Substitutions in an antibody Fv against ThiS

The target is the sulfur carrier protein ThiS from Anaerovibrio: MEGCAVIINGVQEAAEGKSVAQVLQEKGIDLSNVAVERNGEIVPKRQYDSVILTAEDRLEIVSFVGGG

The starting design is an antibody Fv: VH: EVQLVESGGGLVQPGGSLRLSCAASGFTLSRYKMNWVRQAPGKGLEWVGQIGYEVIGGTTHYAESVKGRFTISRDDSKNSLYLQMNSLKTEDTAVYYCARLHGPSPNDAYWGQGTTVTVSS VL: DIVMTQTPLSLSVTPGQPASISCKSSQSIRDKHGYTLLNWVLQKPGQSPQRLIYEVSKRDSGVPDRFSGSGSGTDFTLKISRVEAEDVGVYYCMQLLDISTFGQGTKLEIK

Folding the sequences together gives this model.
């Protein structure tokens, strides 16, 4: 559907208007060991609450498990 | 205004080493993957390699023609990208560009003006 | 490595006439998320390269709409509907996976 989708790890989701932090929280992802790329640019962790997703945004979430 | 400015090119003998620098301004380098591309005299563009985000481990990828001889690094605190070139060959003679190539948005790609490396006896 | 093959390698065009450049990849260039990372780059005489088209068909800002990209699978095309004198230079297709490659380039001249 045109204009309504955010692409998260290659999957269309209804996440327009949510912050990066909200998306991570809804997915149960631990913020302490994650990196987020939005539209070819890394999102600094201090900006997770303030970066608001818009239609056609492409979000890549990388979680680091067990690394410490 | 986004700018990429390469430096460090020059004349070097085969087997020698040279380090190129690329100073970025107008954007925060640490937020982007960065590339080196070269162009031999009278020839086409050849991708040299890429370095990824430091926050994800700074993974590098290289063209087969330079693998094992060239090393890409970044110093995000200086907003700078580097290319260490070892065991240079005459076929490495080229203009070397640093470039931000990846981006799914308009006007998301940028190239520097290039620095010339000549490998000659 | 993925080989990008352009045809023709040289093209001489009367002003106002169309031009078409083909680019074939030796294998799929879709990334793990399904995006086709095929760009078209122009190097005008004496200048650094500049991106014209990204992701097959999307124009950068300021690129005239007479430029259009298309294609799917391994076959891609750049078209210029009406060539102008400012369009001269060398056109490259390139793929942007982790190991990236350029086509050989197509030199466009005005005759």
């Amino acid at each position: 559907m045109e204009g309504c989708a955010v692409i998260i790890n290659g999957v269309q989701e209804a996440a327009e208007g949510k912050s990066v932090a909200q998306v991570l929280q809804e997915k149960g992802i631990d913020l302490s060991n994650v990196a987020v790329e939005r539209n070819g640019e890394i999102v600094p962790k201090r900006q997770y609450d303030s970066v608001i997703l818009t239609a056609e945004d492409r979000l890549e979430i990388v979680s680091f498990v067990g690394g410490g | 205004e986004v700018q990429l400015v390469e430096s460090g090119g020059g004349l070097v003998q085969p087997g020698g080493s040279l380090r190129l620098s690329c100073a970025a301004s107008g954007f925060t380098l640490s937020r982007y993957k960065m590339n080196w591309v070269r162009q031999a005299p009278g020839k086409g563009l050849e991708w040299v390699g890429q370095i990824g985000y430091e926050v994800i481990g700074g993974t590098t990828h290289y063209a087969e023609s330079v693998k094992g001889r060239f090393t890409i690094s970044r110093d995000d605190s200086k907003n700078s990208l580097y290319l260490q070139m070892n065991s240079l060959k005459t076929e490495d003679t080229a203009v070397y560009y640093c470039a931000r190539l990846h981006g799914p948005s308009p006007n998301d790609a940028y190239w520097g003006q290039g620095t010339t490396v000549t490998v000659s006896s | 490595d993925i080989v990008m093959t352009q045809t023709p390698l040289s093209l001489s065009v009367t002003p106002g006439q169309p031009a078409s450049i083909s680019c074939k990849s030796s294998q799929s260039i879709r990334d793990k998320h399904g995006y086709t990372l095929l760009n078209w780059v122009l190097q005008k005489p004496g200048q650094s390269p500049q991106r014209l088209i990204y992701e097959v068909s999307k124009r950068d800002s300021g690129v005239p709409d007479r430029f259009s990209g298309s294609g799917s699978g391994t076959d891609f095309t750049l078209k210029i509907s009406r060539v102008e004198a400012e369009d001269v230079g060398v056109y490259y297709c390139m793929q942007l996976l982790d190991i990236s490659t350029f086509g050989q380039g197509t030199k466009l001249e005005i005759k």

Binder residues are marked heavy or light, all others belong to ThiS, and numbering runs sequentially along each chain. Heavy CDR-H1 and CDR-H2 meet the target loop from Gly40 to Pro44 and the neighbouring strands. CDR-H3 rests against Asn39 and Arg58, while the light chain covers Asn9, Gly10, Arg58 and Glu60. All structures and binding outcomes here come from predicting and scoring complexes, not from measurement.

1. Problem: Heavy Tyr32 lies against target Glu41 and hydrogen-bonds to it. What does heavy Y32A do? Solution: The mutant is far inferior to the start by the score. It cannot be placed reliably on ThiS, which suggests that the ring helps seat CDR-H1.

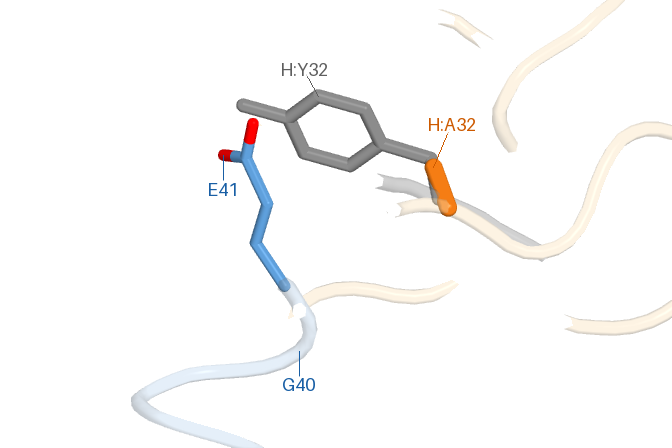
Heavy Y32A near target Gly40 and Glu41, with the old side chain gray, the new one orange and target residues blue. Throughout, dashed lines are the polar contacts of just the one model drawn; the text follows the consensus of the predictions, so the two can differ.

2. Problem: Heavy Ile56 touches Ala35 and Phe64 on the target's strands. How does heavy I56L fare? Solution: It is expected to be a stronger binder and becomes the best design so far. Leucine keeps both contacts and adds Val62, while light Lys32 gains a salt bridge to Glu60. Branching farther from the backbone may fit this hydrophobic patch better.

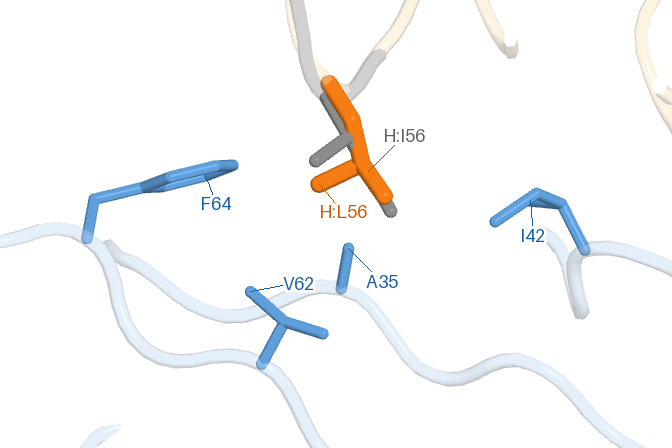
Heavy I56L with target Ala35, Ile42, Val62 and Phe64.

3. Problem: Heavy Pro104 in CDR-H3 rests on target Asn39 and Arg58. What follows from heavy P104T? Solution: The score is about level, and proline stays. Threonine only grazes Arg58, so the proline's contacts probably contribute little.

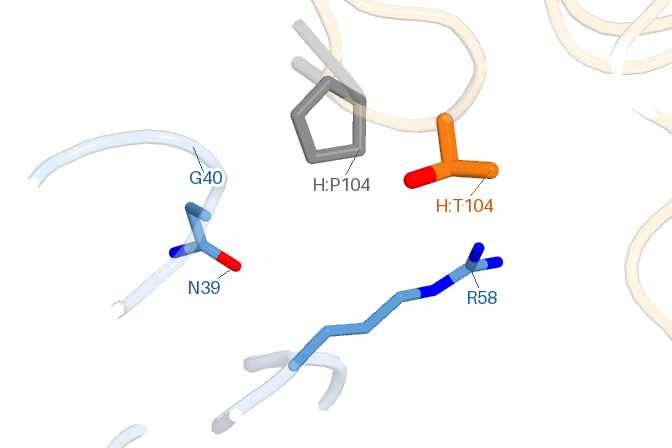
Heavy P104T with target Asn39, Gly40 and Arg58.

4. Problem: Light His33 touches target Asn9 and Gly10 and hydrogen-bonds to Glu60. What happens with light H33F? Solution: A much weaker binder is expected, so histidine remains. Phenylalanine keeps Gly10 but trades Asn9 and Glu60 for Ile7, Arg58 and Leu59. A ring with no polar group may sit poorly beside Asn9 and Glu60.

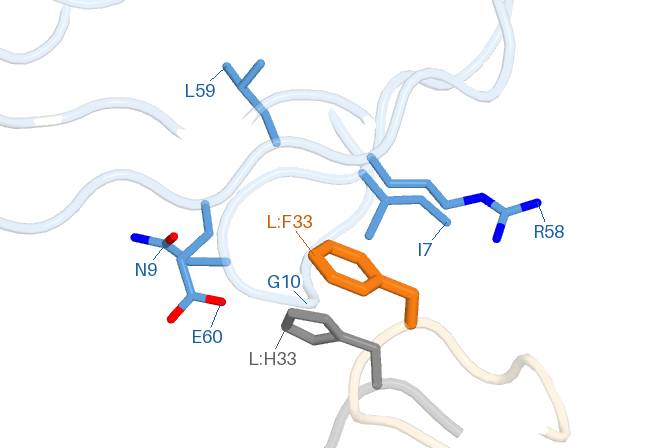
Light H33F with target Ile7, Asn9, Gly10 and Arg58 to Glu60, the old binder overlaid on the new pose.

5. Problem: Light Tyr35 leans on target Arg58. How does light Y35D compare? Solution: By the score it is inferior, and it is set aside. Aspartate keeps the contact and forms a salt bridge with Arg58, which is no longer close to light Lys58. Light His33 exchanges Gly10 for Ile7 and Arg58. Charge pairing apparently does not make up for the lost ring.

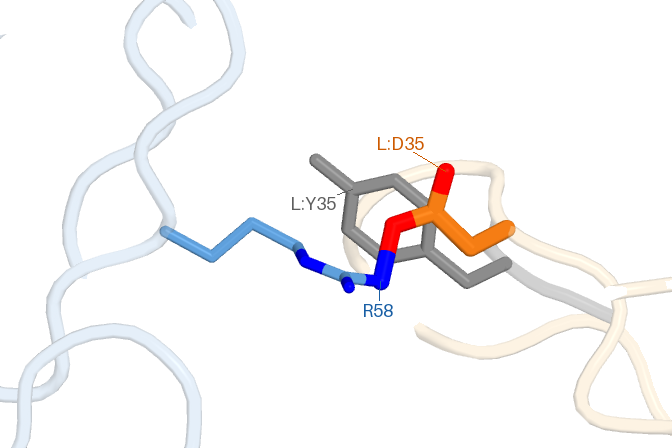
Light Y35D with target Arg58, the old binder overlaid on the new pose.

6. Problem: Heavy Tyr32 touches and hydrogen-bonds to target Glu41, whereas light Arg30 has no lasting target contact. What do heavy Y32F and light R30K do together? Solution: The mutant is superior by the score, and both substitutions carry forward. Phenylalanine lies against Glu41 without the hydrogen bond, light Lys30 has no regular partner, and heavy Leu56 leaves Ala35. The hydroxyl seems dispensable, but the contacts do not explain the gain, and neither substitution can be credited alone.

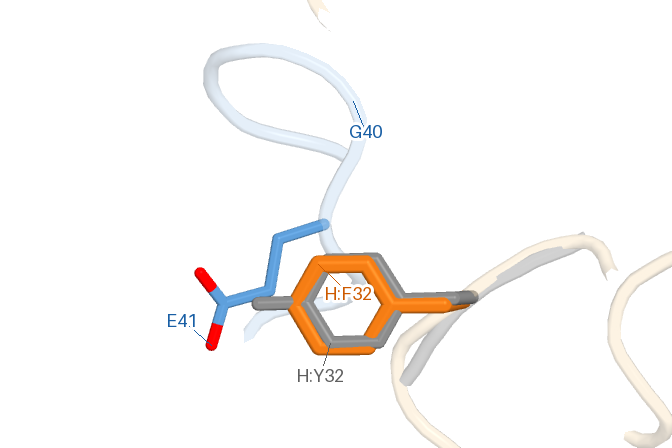
Heavy Y32F with target Gly40 and Glu41.

7. Problem: Light Lys32 forms a salt bridge with target Glu60. What is the effect of light K32N? Solution: This mutant is expected to bind more weakly, so lysine is kept. Asparagine hydrogen-bonds to Glu60, and light Tyr35 gains contact with Ile7. The acid probably prefers a positively charged partner here.

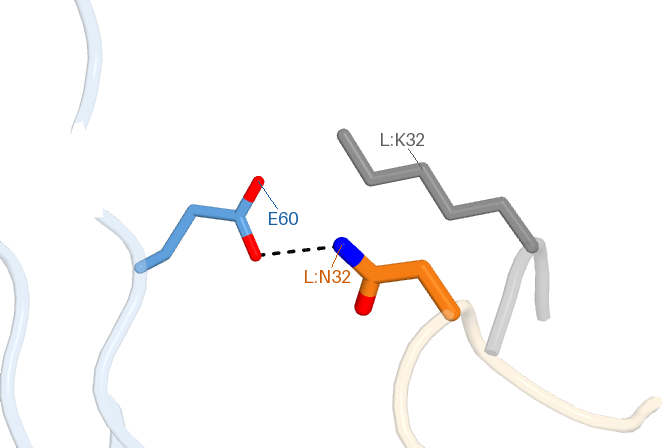
Light K32N with target Glu60.

8. Problem: Heavy Phe32 touches target Glu41. Heavy Tyr53 lies against Glu37 and Ile42, hydrogen-bonding to Glu37 and the Gly40 backbone. What comes of heavy F32G with heavy Y53K? Solution: The pair is far inferior by the score and is dropped. The prediction settles on no trustworthy arrangement. Losing two rings may leave the target loop unsupported, though their shares cannot be separated.

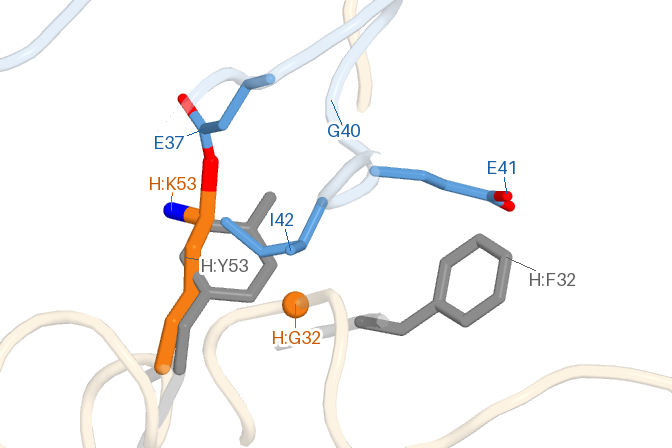
Heavy F32G and Y53K with target Glu37, Gly40, Glu41 and Ile42.

9. Problem: Heavy Tyr53 still engages target Glu37, Gly40 and Ile42. How does heavy Y53H fare? Solution: A stronger binder is expected, making this the best design so far. Histidine gives up Glu37 but keeps the Gly40 backbone hydrogen bond and the Ile42 contact. Heavy Leu56 now reaches Ile42 too, so the smaller ring may let CDR-H2 settle closer.

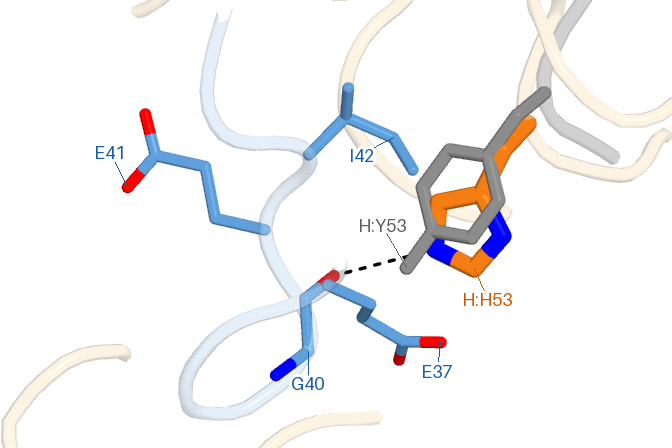
Heavy Y53H with target Glu37, Gly40, Glu41 and Ile42.

10. Problem: Heavy Arg31 touches target Glu41, Ile42 and Pro44, with a salt bridge to Glu41 and a main-chain hydrogen bond to Ile42. It also lies near the like-charged Arg46. What does heavy R31K do? Solution: By the score the mutant is far inferior, and arginine stays. Lysine retains the main-chain bond and the contacts with Ile42 and Pro44, but loses Glu41. Arginine's longer reach and broad charged tip probably secure that salt bridge, outweighing any repulsion from Arg46.

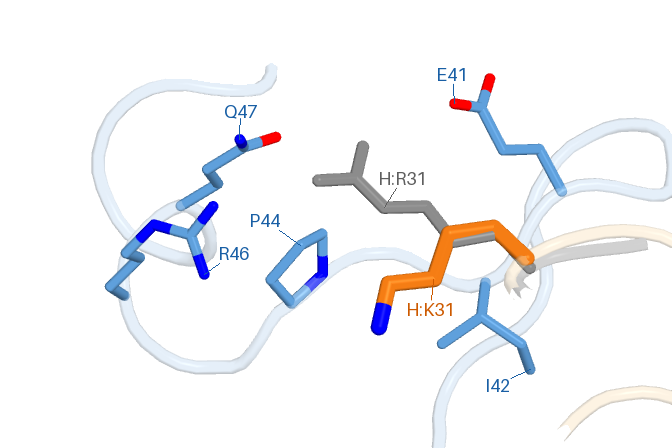
Heavy R31K with target Glu41, Ile42, Pro44, Arg46 and Gln47.

11. Problem: Light His33 touches target Asn9, Gly10 and Glu60, hydrogen-bonding to the last, while light Asp60 makes no persistent contact. What do light H33Y and light D60A yield? Solution: Predicted binding is essentially unchanged, and neither is adopted. Tyrosine touches the same residues without the hydrogen bond, and light Ala60 stays uninvolved. A ring bearing a polar group may suffice, although the second substitution could mask a cost.

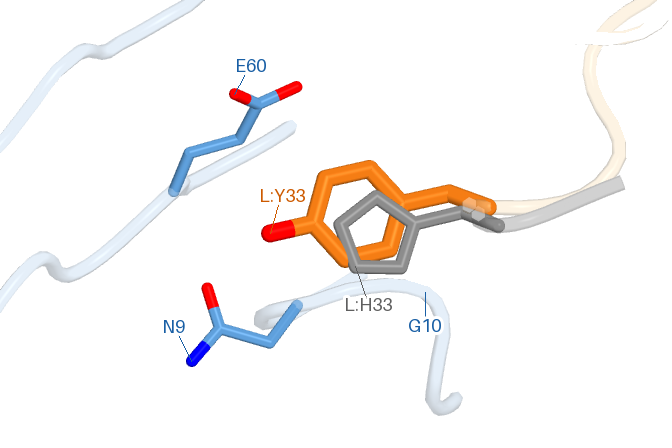
Light H33Y with target Asn9, Gly10 and Glu60.

12. Problem: Light Tyr35 rests against target Arg58. What about light Y35W? Solution: It scores on a par with the best design so far, which keeps tyrosine. Tryptophan holds Arg58 and adds Ile7, suggesting that either ring covers the arginine adequately.

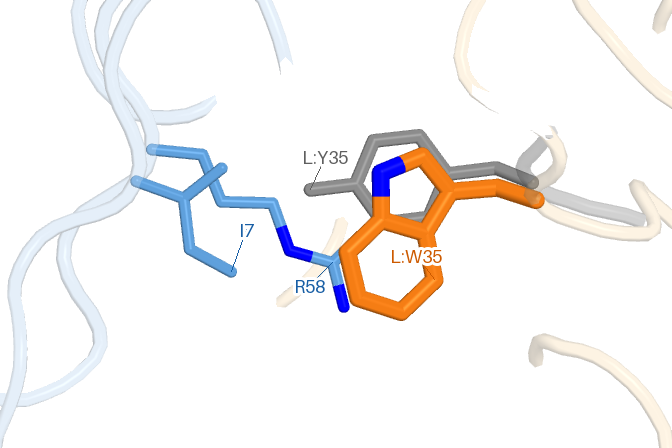
Light Y35W with target Ile7 and Arg58.

13. Problem: Heavy Phe32 covers target Gly40 and Glu41, and light Tyr35 meets Arg58. How do heavy F32L and light Y35T perform together? Solution: The mutant is expected to be a weaker binder and is not kept. Leucine touches only Glu41 and threonine scarcely reaches Arg58, though heavy Arg100 gains a hydrogen bond to the Asn39 backbone. Reduced packing at either site, or both, may be responsible.

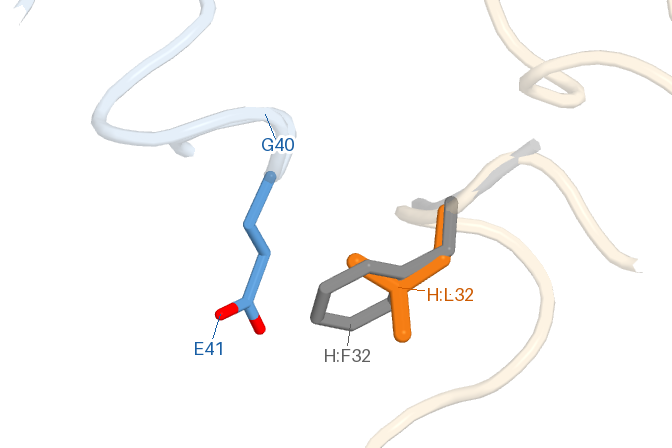
Heavy F32L with target Gly40 and Glu41.

14. Problem: Heavy Asn107 in CDR-H3 has no consistent target contact, while light His33 meets Asn9, Gly10 and Glu60. What results from heavy N107R with light H33Y? Solution: A far weaker binder is predicted, and both are discarded. Tyrosine preserves histidine's contacts, including the Glu60 hydrogen bond, and heavy Arg107 finds no stable partner on ThiS, so the contacts offer no explanation. Comparison with mutant 11 casts suspicion on the arginine without isolating it.

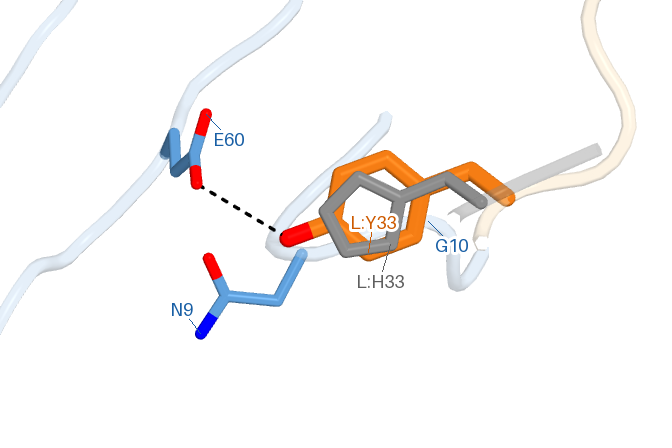
Light H33Y beside target Asn9, Gly10 and Glu60.

15. Problem: Heavy Phe32 lies over target Gly40 and Glu41. What does heavy F32Q change? Solution: The result is inferior by the score, so phenylalanine remains. Glutamine touches only Glu41, and heavy Arg31 loses its salt bridge. The ring may help hold Glu41 in position for that pairing.

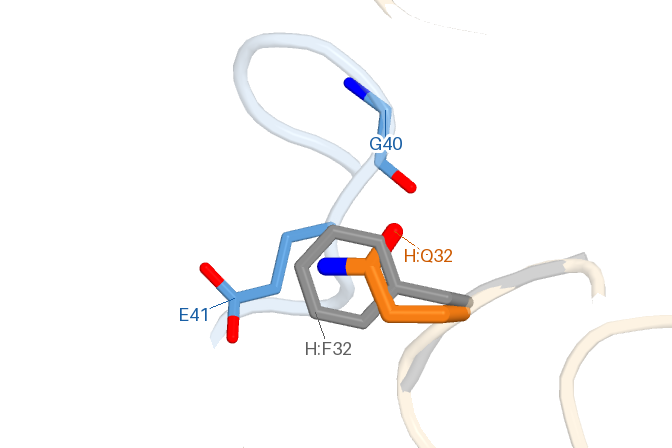
Heavy F32Q with target Gly40 and Glu41.

The best design overall is mutant 9, carrying heavy Y32F, Y53H and I56L and light R30K. It is far superior to the start by the score, and its interface is predicted with confidence.

Final design: VH: EVQLVESGGGLVQPGGSLRLSCAASGFTLSRFKMNWVRQAPGKGLEWVGQIGHEVLGGTTHYAESVKGRFTISRDDSKNSLYLQMNSLKTEDTAVYYCARLHGPSPNDAYWGQGTTVTVSS VL: DIVMTQTPLSLSVTPGQPASISCKSSQSIKDKHGYTLLNWVLQKPGQSPQRLIYEVSKRDSGVPDRFSGSGSGTDFTLKISRVEAEDVGVYYCMQLLDISTFGQGTKLEIK

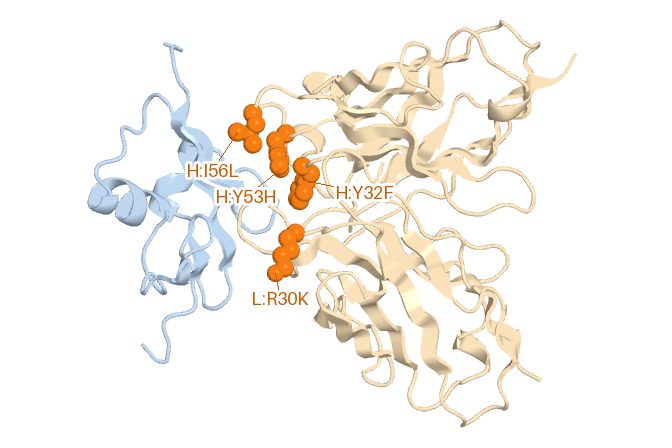
The final complex, with ThiS pale blue, the binder pale orange and side chains that differ from the start as orange spheres.

Against ThiS, the predictions favor a close hold on the loop around Glu41. This calls for arginine at heavy 31 for the salt bridge and an aromatic ring, with no need for a hydroxyl, at heavy 32. Histidine is preferred at heavy 53, bonding to the Gly40 backbone, and leucine at heavy 56, covering the hydrophobic Ile42, Val62 and Phe64.

Around target Glu60 and Arg58, they favor lysine at light 32, a polar ring such as histidine at light 33, and tyrosine or tryptophan at light 35. Heavy 104 tolerates proline or threonine. The predictions argue against lysine at heavy 31, nonaromatic residues at heavy 32 or light 35, asparagine at light 32, phenylalanine at light 33 and, less certainly, lysine at heavy 53 or arginine at heavy 107.